# Design review: a helical minibinder for a peptidase M1 C-terminal domain

The target, a Pentapetalae peptidase M1 alanyl aminopeptidase C-terminal domain-containing protein, or possibly one domain of it: MSNIPGNVENVRNLLSHPAFDLRNPNKVYSLIGGFCGSPVNFHAKDGSGYKFVGEIVMQLDQINPQVASRMVSAFSRWRRCDETRQNLAKAQLEKILSANGLSENVFEIASKSLAA

The starting design, a minibinder of 94 residues: SRYRRAEAALRAKSRRAFQLKLKIKDEGAKSRLMDKLMALRAEVNRLIAERDRRVAAAGSDAERERIDRYYERQLRRLARRFDRVQDEIERELQ

This is the structural model for those sequences.
């Protein structure tokens, strides 16, 4: 995955492609893990990386909660970010935790991240 | 089963208490109540894991039922502790 700004749209296009199987954990881990490991994209100052990953966690939670919970762990070290990014990441964790029908898998990781 | 229903009810109660706590504006109270909820959730997870291990090792349906009745009682005790914490949260939201 390229470390070039704007990769959110590329990853979104790949995820929405009819041939992409969201039920295949290894494909999801590779794609989203690559995104979360790109500081310029995941830690984008405007919060777009956090928002994107939060959206994907919510979508995956309806399909495979175990995969979704692993992806939400990308937020686990949010307190190590600067104040602006901390506020943006915290907002996504709180949004995830407020969702109706949230799995216990995602709830566990998100709540631990927020409490730390 | 009655155990599974108790487990589901307790998880729902835990989730609701957590979601209400997020609305607290007093940061000191919010942090303190977060700690209480996290401790209670750790106890829930430990009991469920312990019950799952013992049921997997059980040699009869009678033994599995006895195990489930014991853990159902433990989950009900935890549910009452969640109720008390939720009362604290609701007072903070007044």
């Amino acid at each position: 995955m390229s470390n070039i700004p704007g990769n959110v749209e590329n990853v979104r296009n790949l995820l929405s492609h009819p041939a992409f199987d969201l039920r295949n954990p290894n494909k999801v881990y590779s794609l989203i893990g690559g995104f979360c490991g790109s500081p310029v994209n995941f830690h984008a100052k405007d919060g777009s990386g956090y928002k994107f990953v939060g959206e994907i966690v919510m979508q995956l939670d309806q399909i495979n909660p175990q995969v979704a919970s692993r992806m939400v762990s990308a937020f686990s070290r949010w307190r190590r970010c600067d104040e602006t990014r901390q506020n943006l990441a915290k907002a996504q964790l709180e949004k995830i935790l407020s969702a109706n029908g949230l799995s216990e898998n995602v709830f566990e990781i998100a709540s631990k991240s927020l409490a730390a | 089963s009655r155990y599974r229903r108790a487990e589901a009810a307790l998880r729902a109660k835990s989730r609701r208490a957590f979601q209400l706590k997020l609305k607290i504006k007093d940061e000191g109270a919010k942090s303190r109540l977060m700690d209480k909820l996290m401790a209670l959730r750790a106890e829930v997870n430990r009991l469920i894991a312990e019950r799952d291990r013992r049921v997997a090792a059980a040699g009869s349906d009678a033994e599995r039922e006895r195990i489930d009745r014991y853990y159902e009682r433990q989950l009900r005790r935890l549910a009452r502790r969640f109720d008390r914490v939720q009362d604290e949260i609701e007072r903070e939201l007044q």

The site of interest is a mostly helical surface near the target's C-terminus. It offers nonpolar side chains (L97, F107, L114, A115), acids (E94, E104, E108), lysines (K90, K112), serines (S98, S111) and a loop at L102 and S103. All structures here are predicted, and every effect comes from a computed assessment of the interface rather than a measurement. Each candidate is made from the baseline, the best design so far, and compared with it. The first baseline is the starting design, which has no reliable placement on the target.

1. F18L+K30I lowers predicted affinity. The binder trades an aromatic ring on helix 1 for a smaller aliphatic group, and a positive charge on helix 2 for a branched hydrocarbon. Neither version docks convincingly, so contacts cannot explain the result.

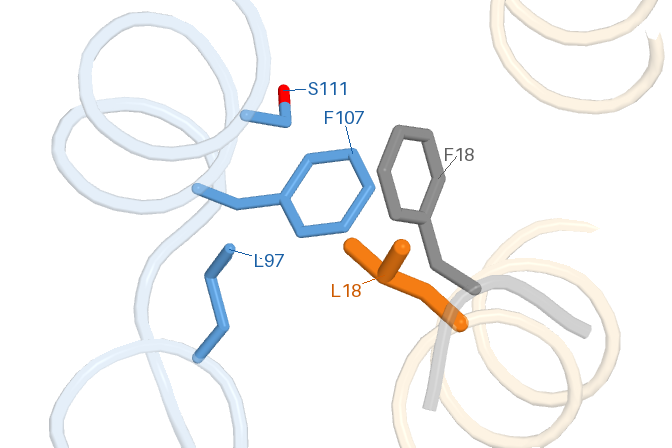
Binder edit F18L near target L97, F107 and S111, with the old side chain gray, the new one orange and the target's residues blue. Dashes in these pictures mark polar contacts in a single prediction; the text goes by what most predictions agree on, which may be fewer bonds.

2. R11Q+N45Q gives a predicted loss. Glutamine removes a positive charge from binder helix 1 and lengthens an amide side chain on helix 2 by one carbon. The binder's position stays uncertain, and both edits are dropped.

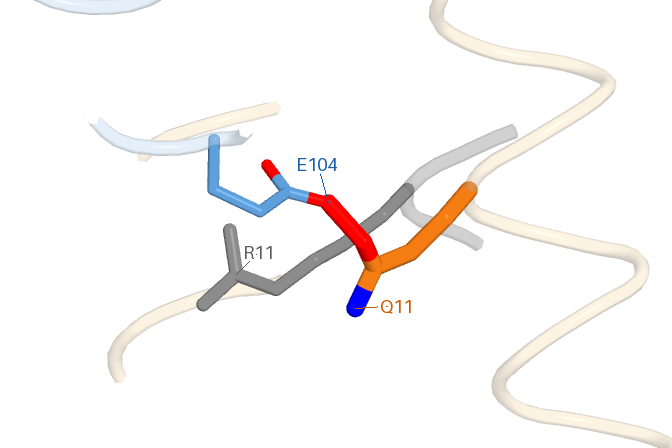
Binder edit R11Q, shown with target E104.

3. With F18P+K30H, the modelled interface deteriorates. Proline lacks the backbone amide hydrogen that a helix relies on, so it may distort binder helix 1. That is only an inference, since no dependable pose emerges and the histidine is not tested alone.

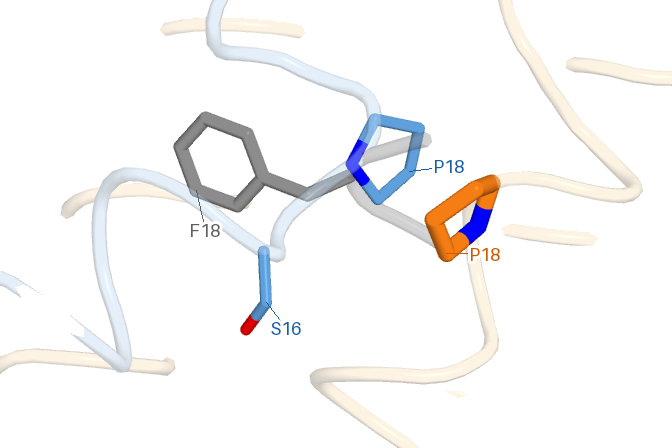
Binder edit F18P beside the target's S16 and P18, with the old binder laid onto the new pose.

4. Predicted affinity is lower for R15E+L22R. On binder helix 1, one edit reverses a charge and the other puts a charge in place of a hydrophobic side chain. The docking remains too doubtful to tie either change to a target residue.

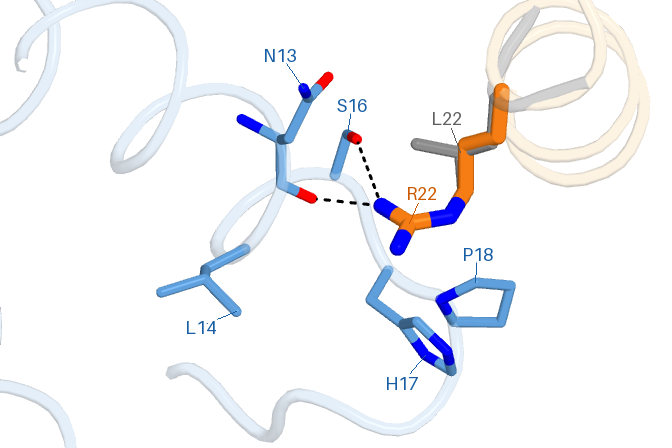
Binder edit L22R with target N13, L14, S16, H17 and P18, the old binder superimposed on the new pose.

5. F18L+L22K brings a predicted loss. Together these edits reduce the nonpolar surface on neighbouring turns of binder helix 1. That could leave less to bury against the target, though there is no settled pose to support the idea.

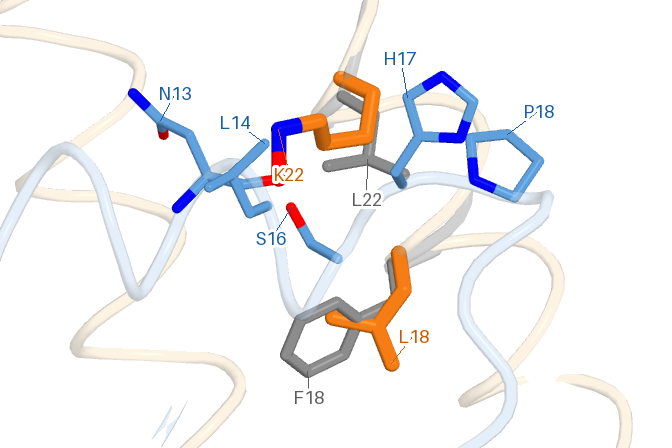
Binder edits F18L+L22K with target N13, L14, S16, H17 and P18, the old binder overlaid on the new pose.

6. The modelled interface deteriorates with R15K+L22F. Both edits preserve chemical class: binder position 15 stays positive but loses arginine's broad hydrogen-bonding group, and position 22 stays hydrophobic but grows. The complex is still poorly defined, leaving the cause open.

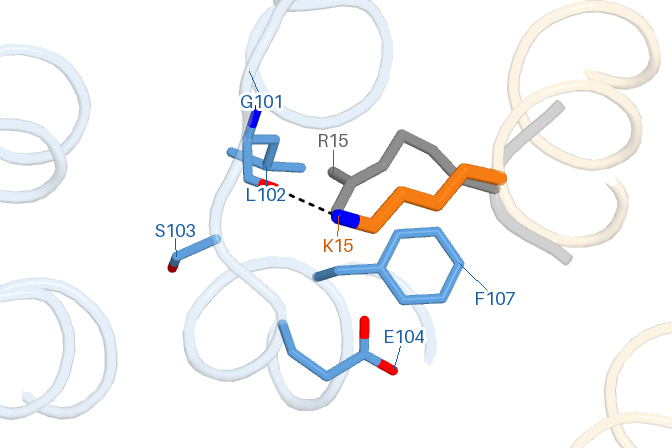
Binder edit R15K beside target G101, L102, S103, E104 and F107.

7. F18Y+Q19N has lower predicted affinity than the baseline. The ring at binder position 18 gains a hydroxyl, and the amide next to it shortens. These modest changes produce no trustworthy contacts to interpret.

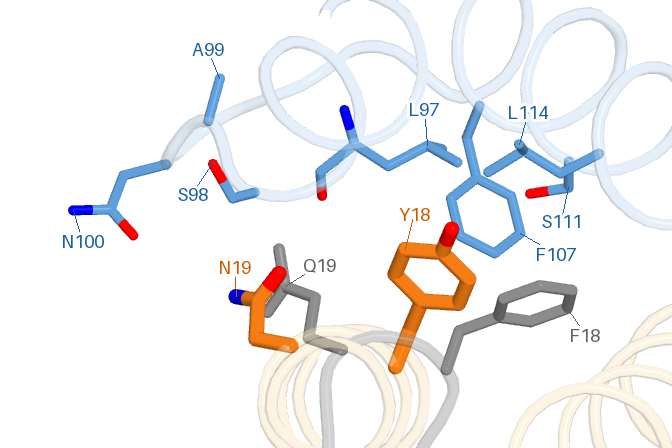
Binder edits F18Y+Q19N among target residues including L97, S98, F107 and S111.

8. R11Q+R15P results in a predicted loss. Binder helix 1 gives up arginines on successive turns and takes a proline in its middle. Lost charge and a disturbed helix are both plausible causes, and the uncertain placement cannot distinguish them.

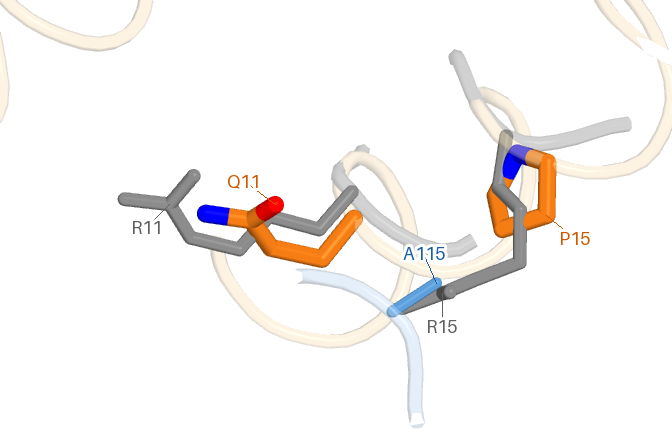
Binder edits R11Q+R15P with target A115, the old binder aligned to the new pose.

9. With R11G+L22F, predicted affinity is lower. Glycine removes the side chain at binder position 11 and tends to loosen helices, while phenylalanine adds bulk at 22. As in candidate 6, L22F comes with another edit and no credible pose, so its own effect is unknown.

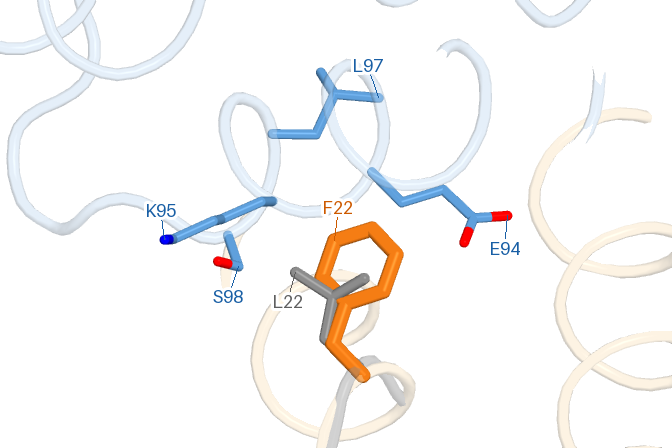
Binder edit L22F near target E94, K95, L97 and S98, with the old binder laid onto the new pose.

10. R15I+Q19N makes the modelled interface deteriorate. Isoleucine and asparagine generally suit a helix less well than the residues they replace, which may matter for binder helix 1. The prediction again leaves the binder's location unresolved.

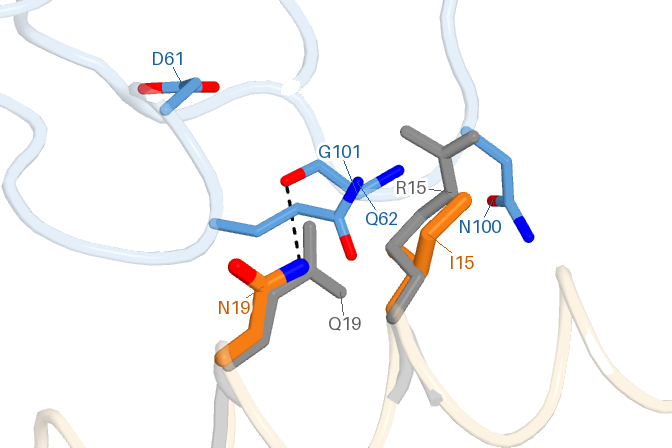
Binder edits R15I+Q19N with target D61, Q62, N100 and G101, the old binder superimposed on the new pose.

11. Q19I+L22V yields a predicted loss. Both new binder side chains branch close to the backbone, which restricts how they fit on a helix. No reliable contacts are available to explain the outcome, and the starting design remains the baseline.

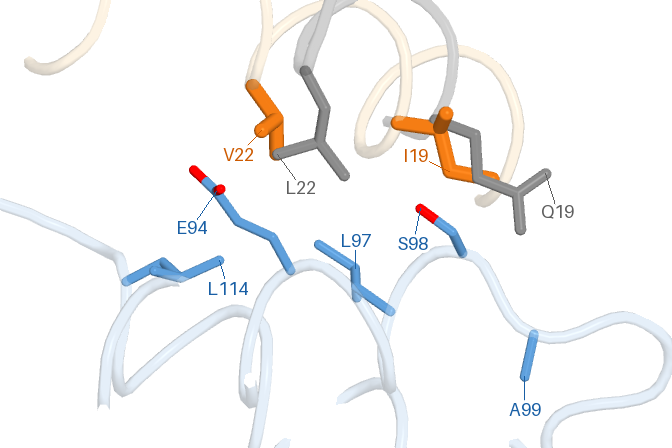
Binder edits Q19I+L22V beside target E94, L97, S98, A99 and L114.

12. F18M+Q19R gives a large predicted gain. The binder now takes a defined pose, with M18 on helix 1 resting against target F107 and its neighbour R19 lying against target S98. Flexible methionine may fit around the target's aromatic ring more readily than phenylalanine does, and arginine offers a long side chain to pack along the surface. The earlier leucine, proline and tyrosine at 18, and the shorter asparagine and isoleucine at 19, are consistent with that reading, but each came with a second edit. Neither M18 nor R19 is tested alone, so the credit belongs to the pair. Both carry forward in the new baseline.

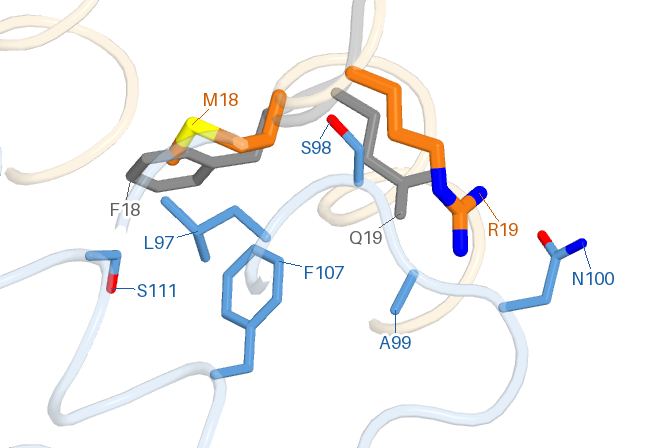
Binder edits F18M+Q19R with target L97, S98, A99, N100, F107 and S111.

13. Predicted affinity is higher with K21L+L75F. Neither binder position 21, on helix 1, nor 75, on helix 3, has a persistent contact with the target before or after the change. Elsewhere, binder M34 stops packing against target S111, which does not readily explain a gain. Leucine and phenylalanine might improve packing between the binder's own helices and so adjust the face it presents, but this is conjecture. The two edits join the baseline together.

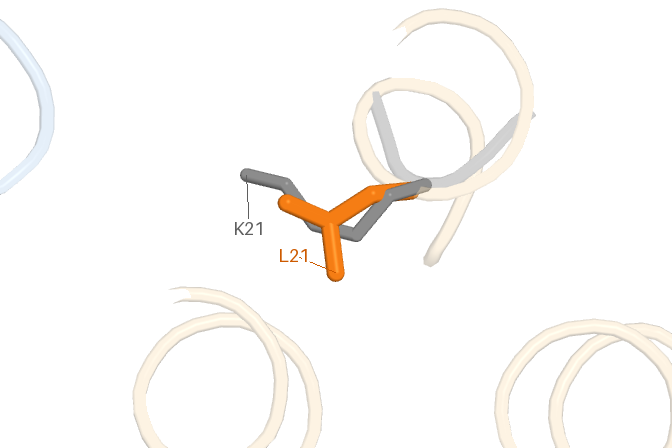
Binder edit K21L, with no target residue close enough to be drawn.

14. With E27D+R41T, the modelled interface deteriorates sharply. In the baseline, E27 on binder helix 2 forms a salt bridge with target K90. Aspartate keeps the charge but is a carbon shorter, and it only grazes that lysine. Further along the helix, binder R41 pairs with target E104 and E108 and lies against F107, whereas threonine holds no lasting contact there. Both edits shorten the binder's reach, and R41T also takes a positive charge away from an acidic patch. The arginine looks like the greater sacrifice, although this candidate cannot apportion the loss. Neither edit is kept.

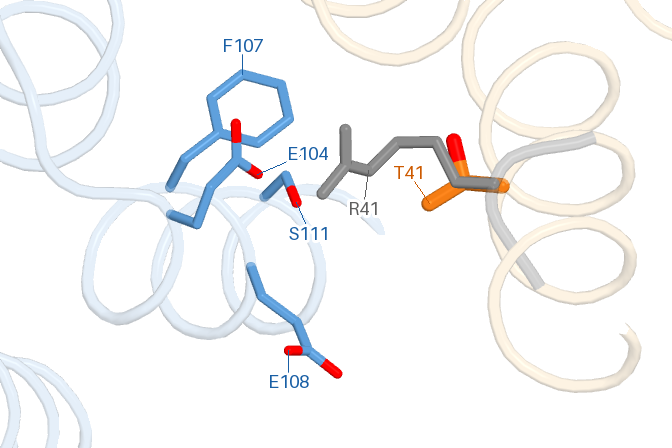
Binder edit R41T facing target E104, F107, E108 and S111.

15. R11E+K30R causes a large predicted loss. Binder R11 packs against target E104 and forms a salt bridge with it, while the replacement glutamate puts a negative charge beside that acid. Binder R15 and R41 also lose their salt bridges to E104, so the disruption extends across helices 1 and 2. At binder position 30, arginine behaves as lysine does, pairing with target E94 while sitting near the like charge of target K90. The contacts therefore point to the charge reversal at 11 as the likelier cause, though it is not isolated. The baseline stands.

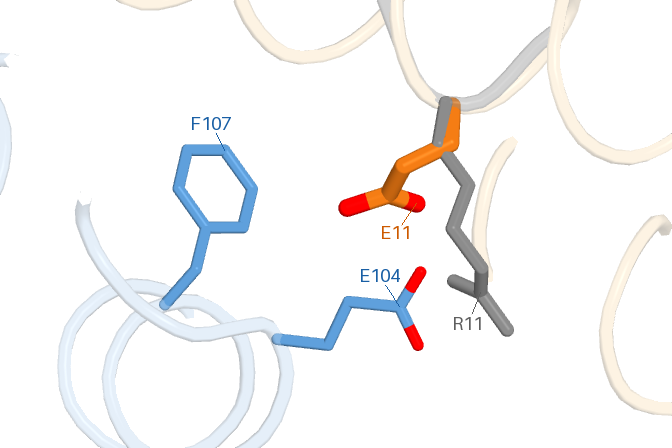
Binder edit R11E beside target E104 and F107.

16. L10V+A79G leaves predicted affinity essentially unchanged. Binder positions 10, on helix 1, and 79, on helix 3, make no sustained contact with the target in either version. Valine and glycine are both less favorable in a helix than the residues they replace, yet the modelled complex appears to tolerate them here. With no advantage to offer, the pair is not carried forward.

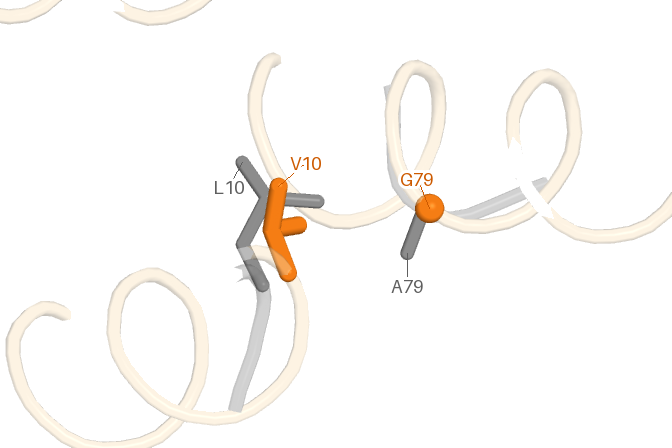
Binder edits L10V+A79G, with no target residue near enough to appear.

17. Predicted affinity is much lower with M38E+N45Q. On binder helix 2, M38 lies across target S111, K112 and A115. Glutamate still touches K112 and A115 but loses S111, and it forms no salt bridge with the lysine to offset the likely cost of partly burying a charge. Binder N45 hydrogen-bonds to target E108, whereas the longer glutamine merely brushes it. Nearby contacts rearrange: binder M18 gains packing against target S111, and binder R41 gains a hydrogen bond to that serine while losing its salt bridge with target E104. The new contacts apparently do not make up for those lost. Either edit could be responsible, and both are dropped.

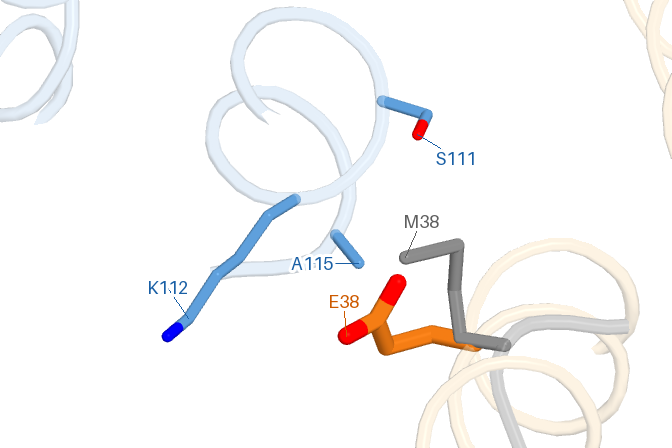
Binder edit M38E with target S111, K112 and A115.

The best design overall is candidate 13, which carries F18M+Q19R+K21L+L75F. Its interface is confidently modelled, and its predicted affinity is far higher than that of the starting design.

Its sequence: SRYRRAEAALRAKSRRAMRLLLKIKDEGAKSRLMDKLMALRAEVNRLIAERDRRVAAAGSDAERERIDRYYERQFRRLARRFDRVQDEIERELQ

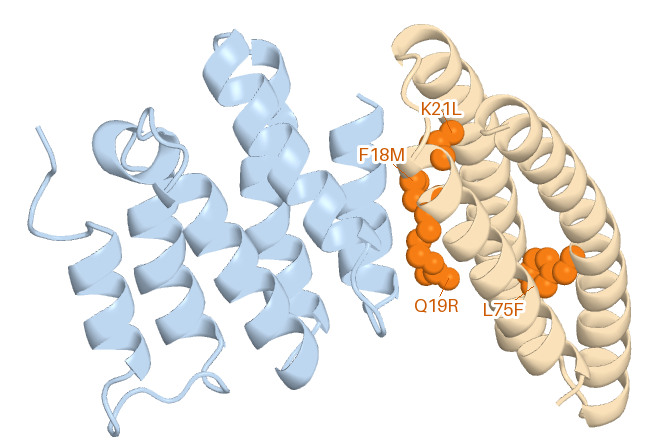
The whole final complex, with the target pale blue, the binder pale orange and the side chains that differ from the start as orange spheres.

The predictions favor a binder that surrounds the target's acidic E104 and E108 with long, positive side chains. Binder R11, R15 and R41 all form salt bridges with E104. R41 also reaches E108, which accepts a hydrogen bond from the short amide of binder N45, and R15 hydrogen-bonds to the target's backbone at L102 and S103. Beside this polar network, the favored packing is flexible and largely nonpolar. Binder M18 joins R15 and R41 against target F107, M34 covers target L114 and A115, and M38 spans target S111, K112 and A115.

At the other end of the site, the modelled interface uses a glutamate at binder position 27 to reach target K90, and a positive residue at 30 to pair with target E94, against which binder L22 also packs. M18 and R19 are best kept together, although R19's contact with target S98 is not among those seen in the final interface. L21 and F75 likewise bring a predicted gain as a pair, without steady contact with the target.

The predictions argue against an acid at binder position 11 or 38, shorter side chains at 27 and 41, a longer amide at 45, and proline in helix 1. Each of these warnings rests on paired edits, so the firmest guide is the pattern they reveal: every large predicted loss includes a broken salt bridge between a binder arginine and target E104.